The target was the ribosomal processing cysteine protease Prp from Lachnospiraceae, possibly one domain of the full protein.

Target sequence: MIRIRVLKNAQAVPVGLRSGGHAGYDQSGFDIICSAVSVLEQNLANSVHALTDARFTCEIDEKTGTFLFQLIDQNDEKAGLLLASCLLGLEAVQEAYGNDYLTITDQEV

The site spanned a strand (Phe56 to Asp61), neighbouring Phe67, a helix bearing Gln42, Ala45 and His49, and loops carrying Arg55, Glu62 and Ile72 to Asn75. The binder was an antibody Fv.

Starting design: VH: DVQLQESGPGLVKPSQSLSLTCSVTGYADLNQGEWNWIRQFPGNKLEWMGYIQLFGLTSYNPSLKNRVSITRDTSKNQFFLKLNSVTAEDTARYYCTRFYDFKFYWGQGTLVTVSA VL: DIVMTQSQKFMSTSVGDRVSITCKASQNVYSYLAWYQQKPGQSPKLLIYSASNRFTGVPDRFTGSGSGTDFTLTINNMKSEDLADYFCQQYYKAPLTFGAGTKLELK

All structures and binding effects described here came from computational prediction, not from laboratory measurement. Each candidate was built on and compared with the reference, the best design up to that point. Numbering is sequential along each chain; residues marked VH or VL are the binder's, and the rest are the target's.

## Candidate 1

The mutations were VH Gln32Met, Glu34Gln, Ser59Lys and Tyr100His. VH Gln32 had rested on Glu59 and Asp61, VH Glu34 had salt-bridged Arg55, VH Ser59 had no steady contact, and VH Tyr100 had hydrogen-bonded Glu59. With these in place, predicted binding fell sharply. No reliable pose emerged, leaving the cause unclear.

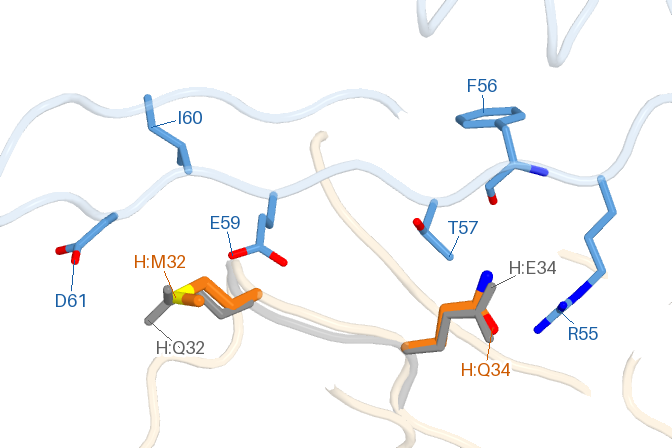
VH Gln32Met and Glu34Gln near Arg55, Glu59 and Asp61, with old side chains gray, new ones orange and target residues blue. Only one of the repeated predictions is pictured each time, with dashes for its possible hydrogen bonds; a bond that most other predictions lack is treated as absent in the text.

## Candidate 2

VH Glu34Leu, Leu57Ser and Phe99Ser came with VL Tyr91Trp. VH Glu34 and the VL Tyr91 backbone had held Arg55, VH Leu57 had covered Ala45, His49 and Phe56, and VH Phe99 had touched Thr57. Edited this way, the binder was predicted to bind far less strongly. Its placement was uncertain; losing a charge pair and two hydrophobic side chains may have been too much.

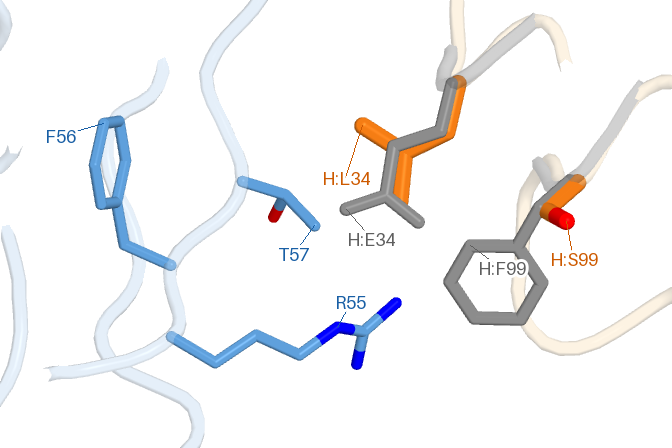
VH Glu34Leu and Phe99Ser beside Arg55, Phe56 and Thr57.

## Candidate 3

VH Gln32Met and Tyr100His, at positions facing Glu59, were combined with VH Gly56Asp, which had no steady partner, and VL Ala94Asp, where alanine had grazed Arg55. The set appeared to improve predicted binding and became the reference.

VL Asp94 salt-bridged Arg55, and VH Tyr51 gained a hydrogen bond to it. VH Met32 kept the old packing, VH His100 kept the Glu59 hydrogen bond, and VH Asp56 stayed clear of the target. VH Phe99 and VL Tyr32 added contacts with Ile72. A second carboxylate at the positively charged Arg55 plausibly helped, though no mutation was isolated.

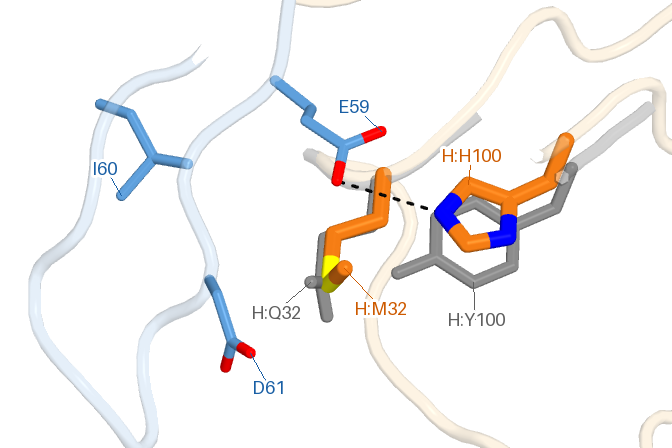
VH Gln32Met and Tyr100His beside Glu59, Ile60 and Asp61.

## Candidate 4

This candidate carried VH Gly33Asp, Tyr51Asn and Phe55Tyr with VL Lys93Arg. VH Gly33 had skimmed Glu59, VH Tyr51 had bonded Arg55, VH Phe55 had nestled against Gln42, Ala45 and Phe67, and VL Lys93 had paired with Asp73. With these changes, modelled binding dropped steeply.

The binder adopted a different pose, with VH Tyr55 hydrogen-bonding Thr66 and the Phe67 backbone, and VL Arg93 pairing with Asp106. An acid near Glu59 or a hydroxyl in a largely nonpolar patch may have disfavoured the original fit.

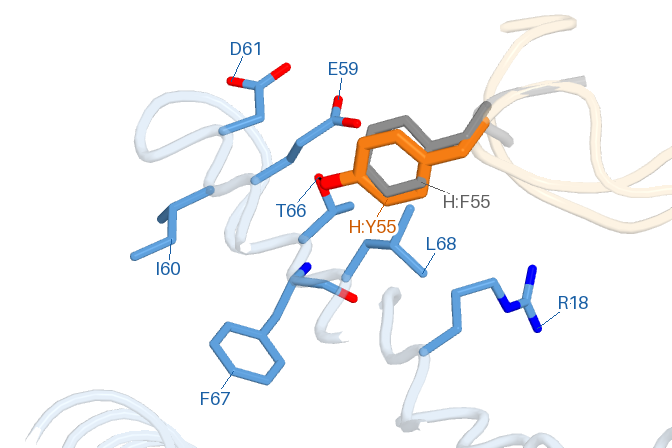
VH Phe55Tyr with Glu59, Thr66, Phe67 and Leu68.

## Candidate 5

VH Leu54Phe joined VL Tyr30Thr, Tyr91Trp and Tyr92Gly. VH Leu54 had lain against Cys58 to Ile60 and Phe67, while VL Tyr30 had bonded Asn75, VL Tyr91 Arg55, and VL Tyr92 had covered Ile72 and Asp73. This version was expected to bind less strongly.

VH Phe54 kept the same partners, and VL Trp91 kept its backbone bond and reached Ile72. However, VL Thr30 and Gly92 made little contact, and VH Phe99 left Thr57 and Ile72. Stripping two tyrosines from the target's loop probably outweighed any gain.

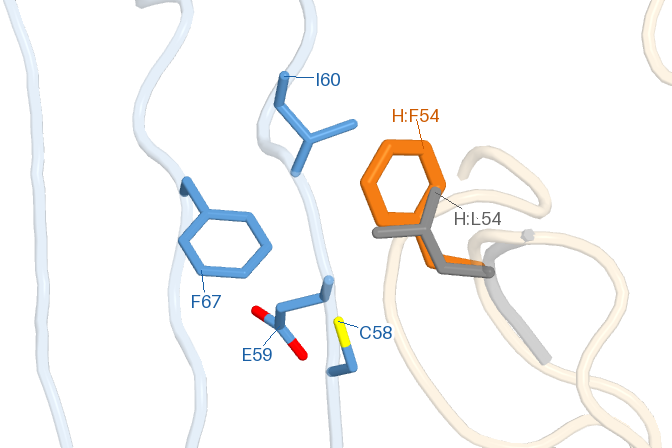
VH Leu54Phe against Cys58, Glu59, Ile60 and Phe67.

## Candidate 6

VH Tyr51Arg accompanied VL Tyr30Val, Tyr32Trp and Leu96Lys. VH Tyr51 and VL Leu96 had flanked Arg55, and VL Tyr30 and Tyr32 had held Asn75 and Ile72. The mutations appeared to impair predicted binding severely. No dependable complex resulted, perhaps because two new positive charges repelled Arg55.

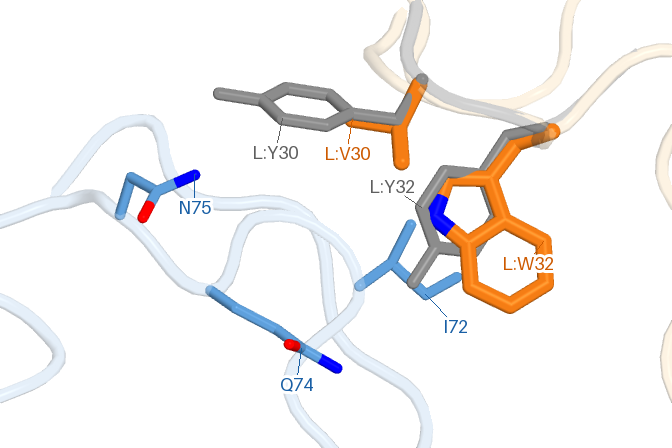
VL Tyr32Trp and Tyr30Val near Ile72, Gln74 and Asn75.

## Candidate 7

The changes were VH Gly33Tyr and Leu54Ser with VL Tyr92Phe and Lys93Pro. The VH residues had faced the strand around Glu59, and both VL residues had bonded Asp73. With them in place, computed binding fell a long way. The pose was unresolved, but neither new VL side chain could hydrogen-bond Asp73, and serine offered little to the hydrophobic Ile60 and Phe67.

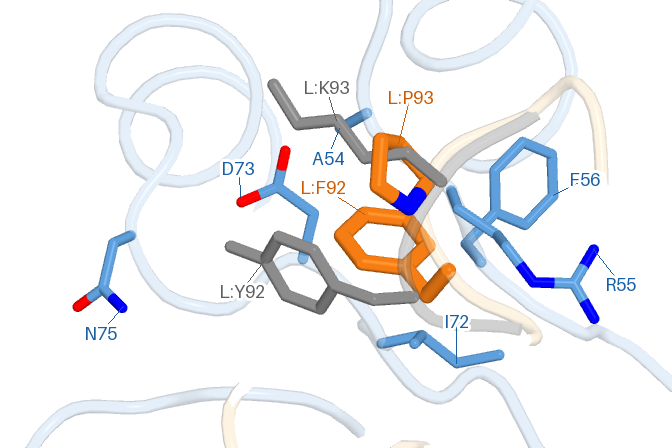
VL Tyr92Phe and Lys93Pro near Arg55, Ile72 and Asp73.

## Candidate 8

Here the mutations were VH Met32Leu, Tyr51Asn, Leu57Trp and Thr58Arg. The old residues had touched, respectively, Glu59 and Asp61, Arg55, the patch around Ala45, and, lightly, His49. So edited, the binder was predicted to bind much more weakly. It found no settled position; tryptophan may have been too bulky against the helix.

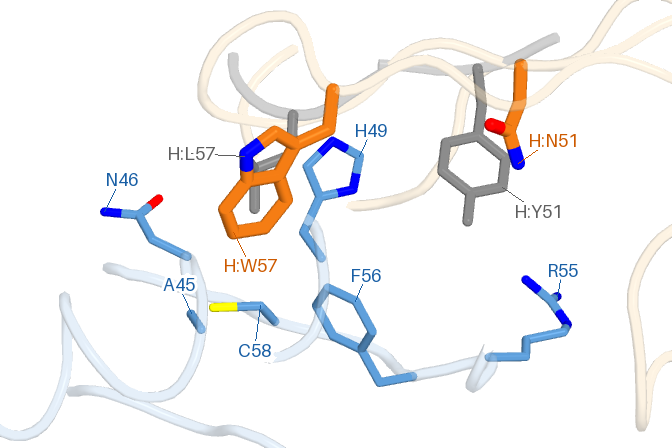
VH Leu57Trp and Tyr51Asn near Ala45, His49, Arg55 and Phe56.

## Candidate 9

VH Met32His was paired with VL Tyr30Ser, Tyr91Asp and Leu96Asp. VH Met32 had rested on Glu59 and Asp61, VL Tyr30 had bonded Asn75, and VL Tyr91 and Leu96 had met Arg55. The combination appeared to weaken predicted binding greatly, and no trustworthy pose was found. Extra acids near Arg55 were evidently not enough, possibly because they displaced side chains that shaped its pocket.

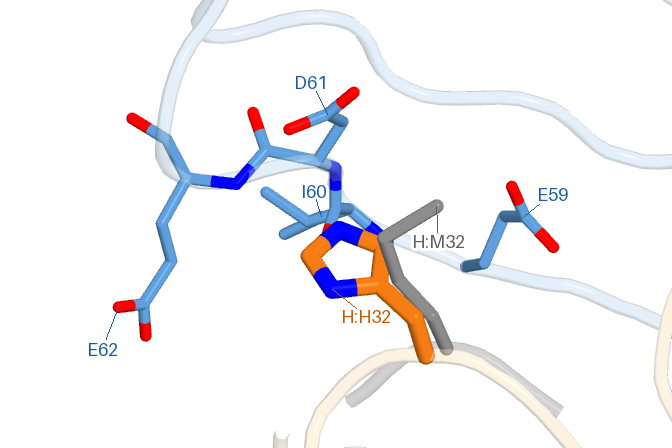
VH Met32His beside Glu59, Asp61 and Glu62.

## Candidate 10

VH Gly33Leu, Leu54Val, Leu57Pro and Thr58Phe altered two positions on the strand and two near His49 on the helix. With these in place, predicted binding fell heavily. The binder could not be placed with confidence. Valine and proline may have shortened the hydrophobic reach of CDR-H2 or distorted that loop.

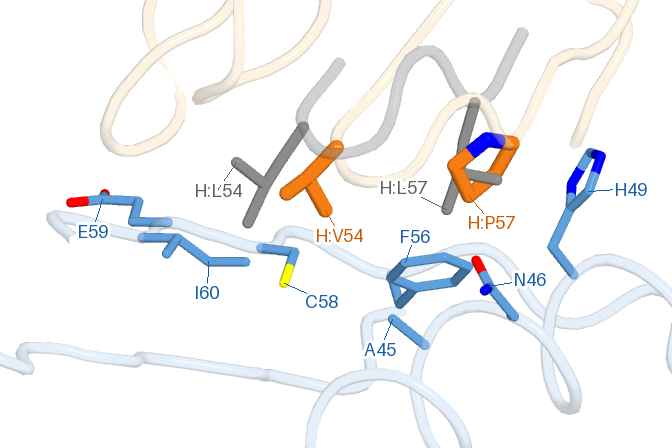
VH Leu54Val and Leu57Pro near Ala45, His49, Phe56 and Ile60.

## Candidate 11

VH Gln53Asp and His100Arg came with VL Tyr92His and Leu96Trp. VH Gln53 had bonded the backbone of Phe56 and Cys58, VH His100 had bonded Glu59, VL Tyr92 had covered Ile72 and Asp73, and VL Leu96 had touched Arg55. This binder was expected to bind far less strongly. No clear pose emerged; aspartate, shorter and lacking an amide donor, probably could not reproduce glutamine's backbone bonds.

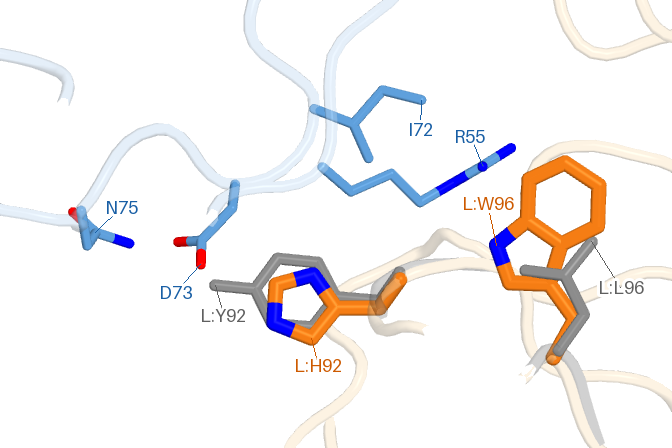
VL Tyr92His and Leu96Trp near Arg55, Ile72 and Asp73.

## Candidate 12

VH Phe99Ile joined VL Tyr32Leu, Tyr92Asn and Lys93Ser. All three old aromatics had touched Ile72, and VL Lys93 had salt-bridged Asp73. The mutations appeared to impair modelled binding badly.

VL Leu32 still met Ile72, but the other replacements only brushed the target. VH Phe102 and VL Tyr91 picked up Ile72, while the VH Tyr51 bond to Arg55 disappeared. Losing both polar links to Asp73 probably contributed.

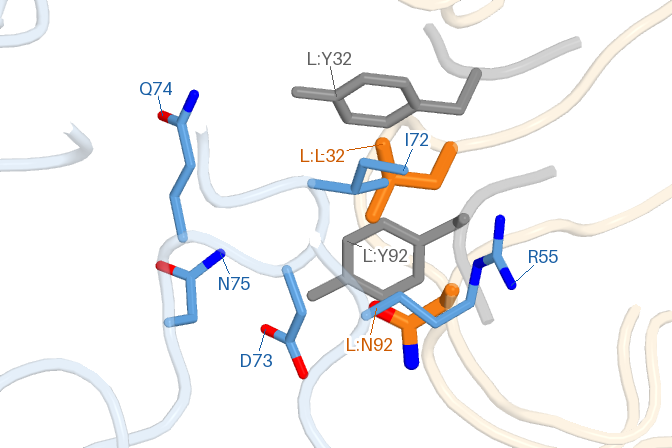
VL Tyr92Asn and Tyr32Leu beside Arg55, Ile72 and Asp73.

## Candidate 13

The mutations were VH Ala28Val, Asp29Ser, Glu34Gln and Ser59Asn. VH Asp29 had sat near the similarly charged Glu62, VH Glu34 had salt-bridged Arg55, and the other two had no steady contacts. With these in place, predicted binding rose, and this candidate became the reference.

VH Ser29 hydrogen-bonded Glu62, and VH Gln34 bonded both Arg55 and the Phe56 backbone. VH Val28 and Asn59 stayed off the target. The VH Gly33 backbone gained a bond to Glu59, although the VH Tyr51 bond to Arg55 and some packing were lost. Relief of charge repulsion was a likely contributor. Three mutations from candidate 1 were now present, suggesting that its trouble lay in VH Ser59Lys or in the different background.

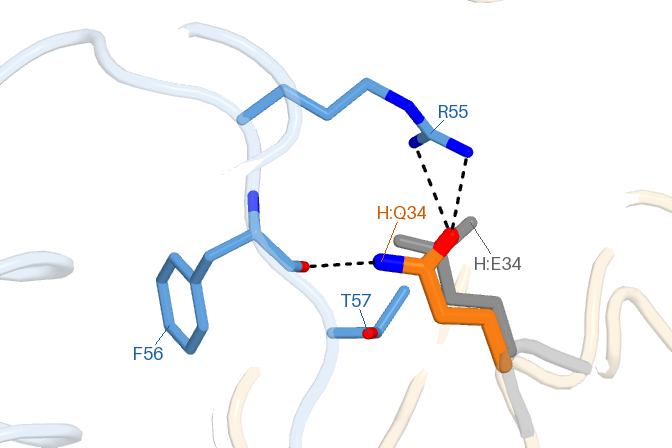
VH Glu34Gln beside Arg55, Phe56 and Thr57.

## Candidate 14

VH Thr58Gln and His100Lys accompanied VL Tyr92Lys and Lys93His. The VH residues had bonded His49 and Glu59 respectively, and both VL residues had engaged Asp73. Edited thus, the binder was predicted to bind less strongly.

VH Gln58 kept the backbone bond, while VH Lys100 and VL Lys92 salt-bridged Glu59 and Asp73. However, VL His93 barely reached the target, and VL position 92 lost Ile72. The new charge pairs apparently did not repay those losses.

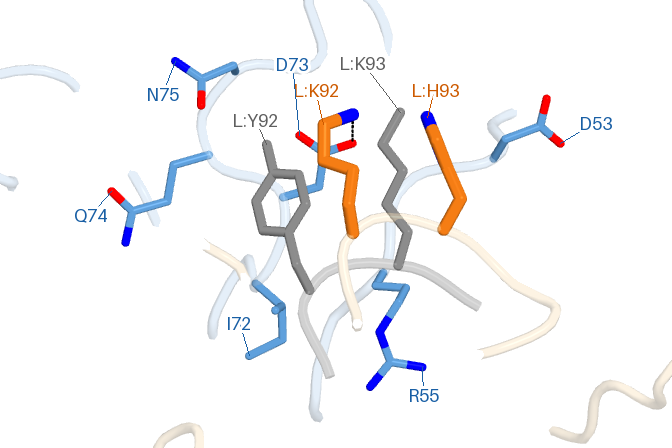
VL Tyr92Lys and Lys93His beside Arg55, Ile72 and Asp73.

## Candidate 15

VH Ser29Gly, Tyr51Asn and Phe99Trp came with VL Leu96Tyr. VH Ser29 had bonded Glu62, VH Phe99 had rested on Thr57, and VH Tyr51 and VL Leu96 had bordered Arg55. The set appeared to reduce predicted binding drastically. No firm pose was obtained; two enlarged side chains may have crowded Arg55 and Thr57.

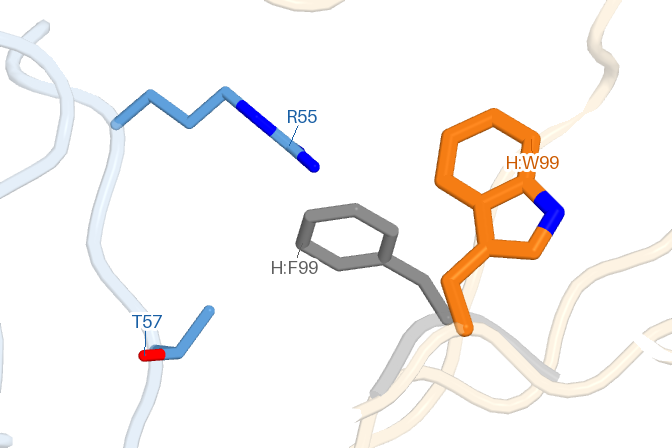
VH Phe99Trp near Arg55 and Thr57.

## Candidate 16

VH Asn31Ala and Leu54Tyr joined VL Tyr32Leu and Tyr92Ser. VH Asn31 had bonded Glu62 and the Ile60 backbone, VH Leu54 had lain against Ile60 and Phe67, and both VL tyrosines had touched Ile72. With these in place, computed binding fell steeply. The placement was unreliable, perhaps because both ends of the interface had been weakened at once.

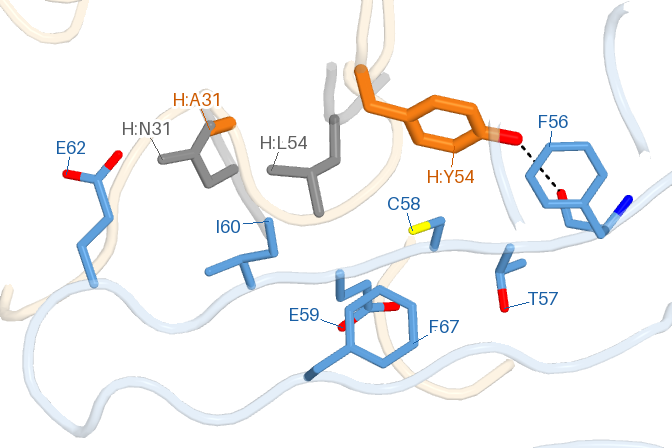
VH Leu54Tyr and Asn31Ala near Ile60, Glu62 and Phe67.

## Candidate 17

VH Met32Gln, Gln34Glu and Phe102Asp came with VL Tyr32Asn. VH Met32 had touched Asp61, VH Gln34 had bonded Arg55 and Phe56, and both aromatics had rested on Ile72. This binder was expected to bind about as strongly, and the reference was kept.

VH Gln32 hydrogen-bonded Glu59, and VH Glu34 restored its Arg55 salt bridge. VH Asp102 and VL Asn32 largely left Ile72, but VH Phe99 returned to it. Gains and losses may have cancelled.

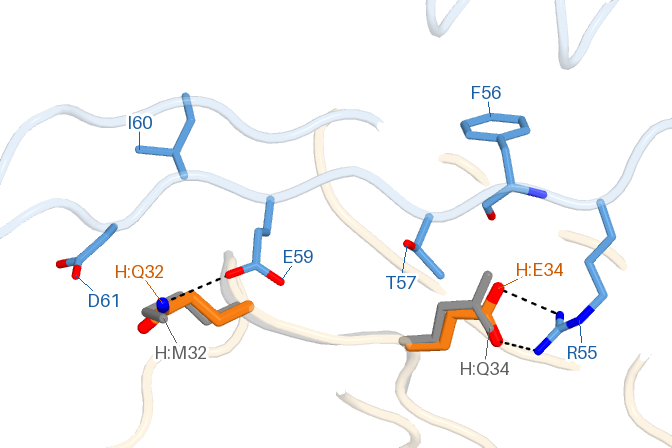
VH Gln34Glu and Met32Gln beside Arg55, Glu59 and Asp61.

## The resulting design

The best design was candidate 13, which had a confidently modelled interface and was predicted to bind far better than the start. It carried VH Ala28Val, Asp29Ser, Gln32Met, Glu34Gln, Gly56Asp, Ser59Asn and Tyr100His, plus VL Ala94Asp.

Final sequence: VH: DVQLQESGPGLVKPSQSLSLTCSVTGYVSLNMGQWNWIRQFPGNKLEWMGYIQLFDLTNYNPSLKNRVSITRDTSKNQFFLKLNSVTAEDTARYYCTRFHDFKFYWGQGTLVTVSA VL: DIVMTQSQKFMSTSVGDRVSITCKASQNVYSYLAWYQQKPGQSPKLLIYSASNRFTGVPDRFTGSGSGTDFTLTINNMKSEDLADYFCQQYYKDPLTFGAGTKLELK

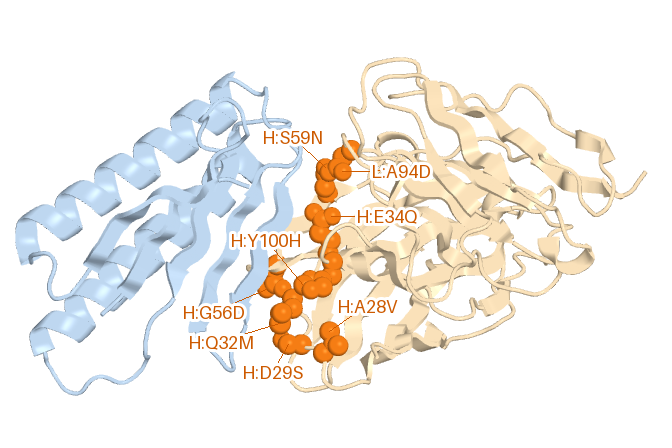
The final complex, with the target pale blue, the binder pale orange and side chains that differ from the start as orange spheres.

## What the target wanted

Because mutations always came in groups, preferences at single positions remained inferences. Along the strand, the predictions favoured hydrogen bonding from VH Asn31, Gly33, Gln53 and His100, with neutral VH Ser29 in place of an acid beside Glu62. Between strand and helix, they favoured the hydrophobic VH Leu54, Phe55 and Leu57.

Arg55 was best served by an acid at VL 94, glutamine or glutamate at VH 34, leucine at VL 96 and the backbone of VL Tyr91. The loop from Ile72 to Asn75 favoured VL Tyr92 for both packing and hydrogen bonding, VL Lys93 for its salt bridge, and VL Tyr30 for reach. VH 32, VH 102 and VL 32 seemed more forgiving.

The predictions argued against enlarging VH Gly33, replacing VH Tyr51 or Phe99, resizing the CDR-H2 leucines, placing positive charge beside Arg55, or trading the ring of VL Tyr92 for a charge pair.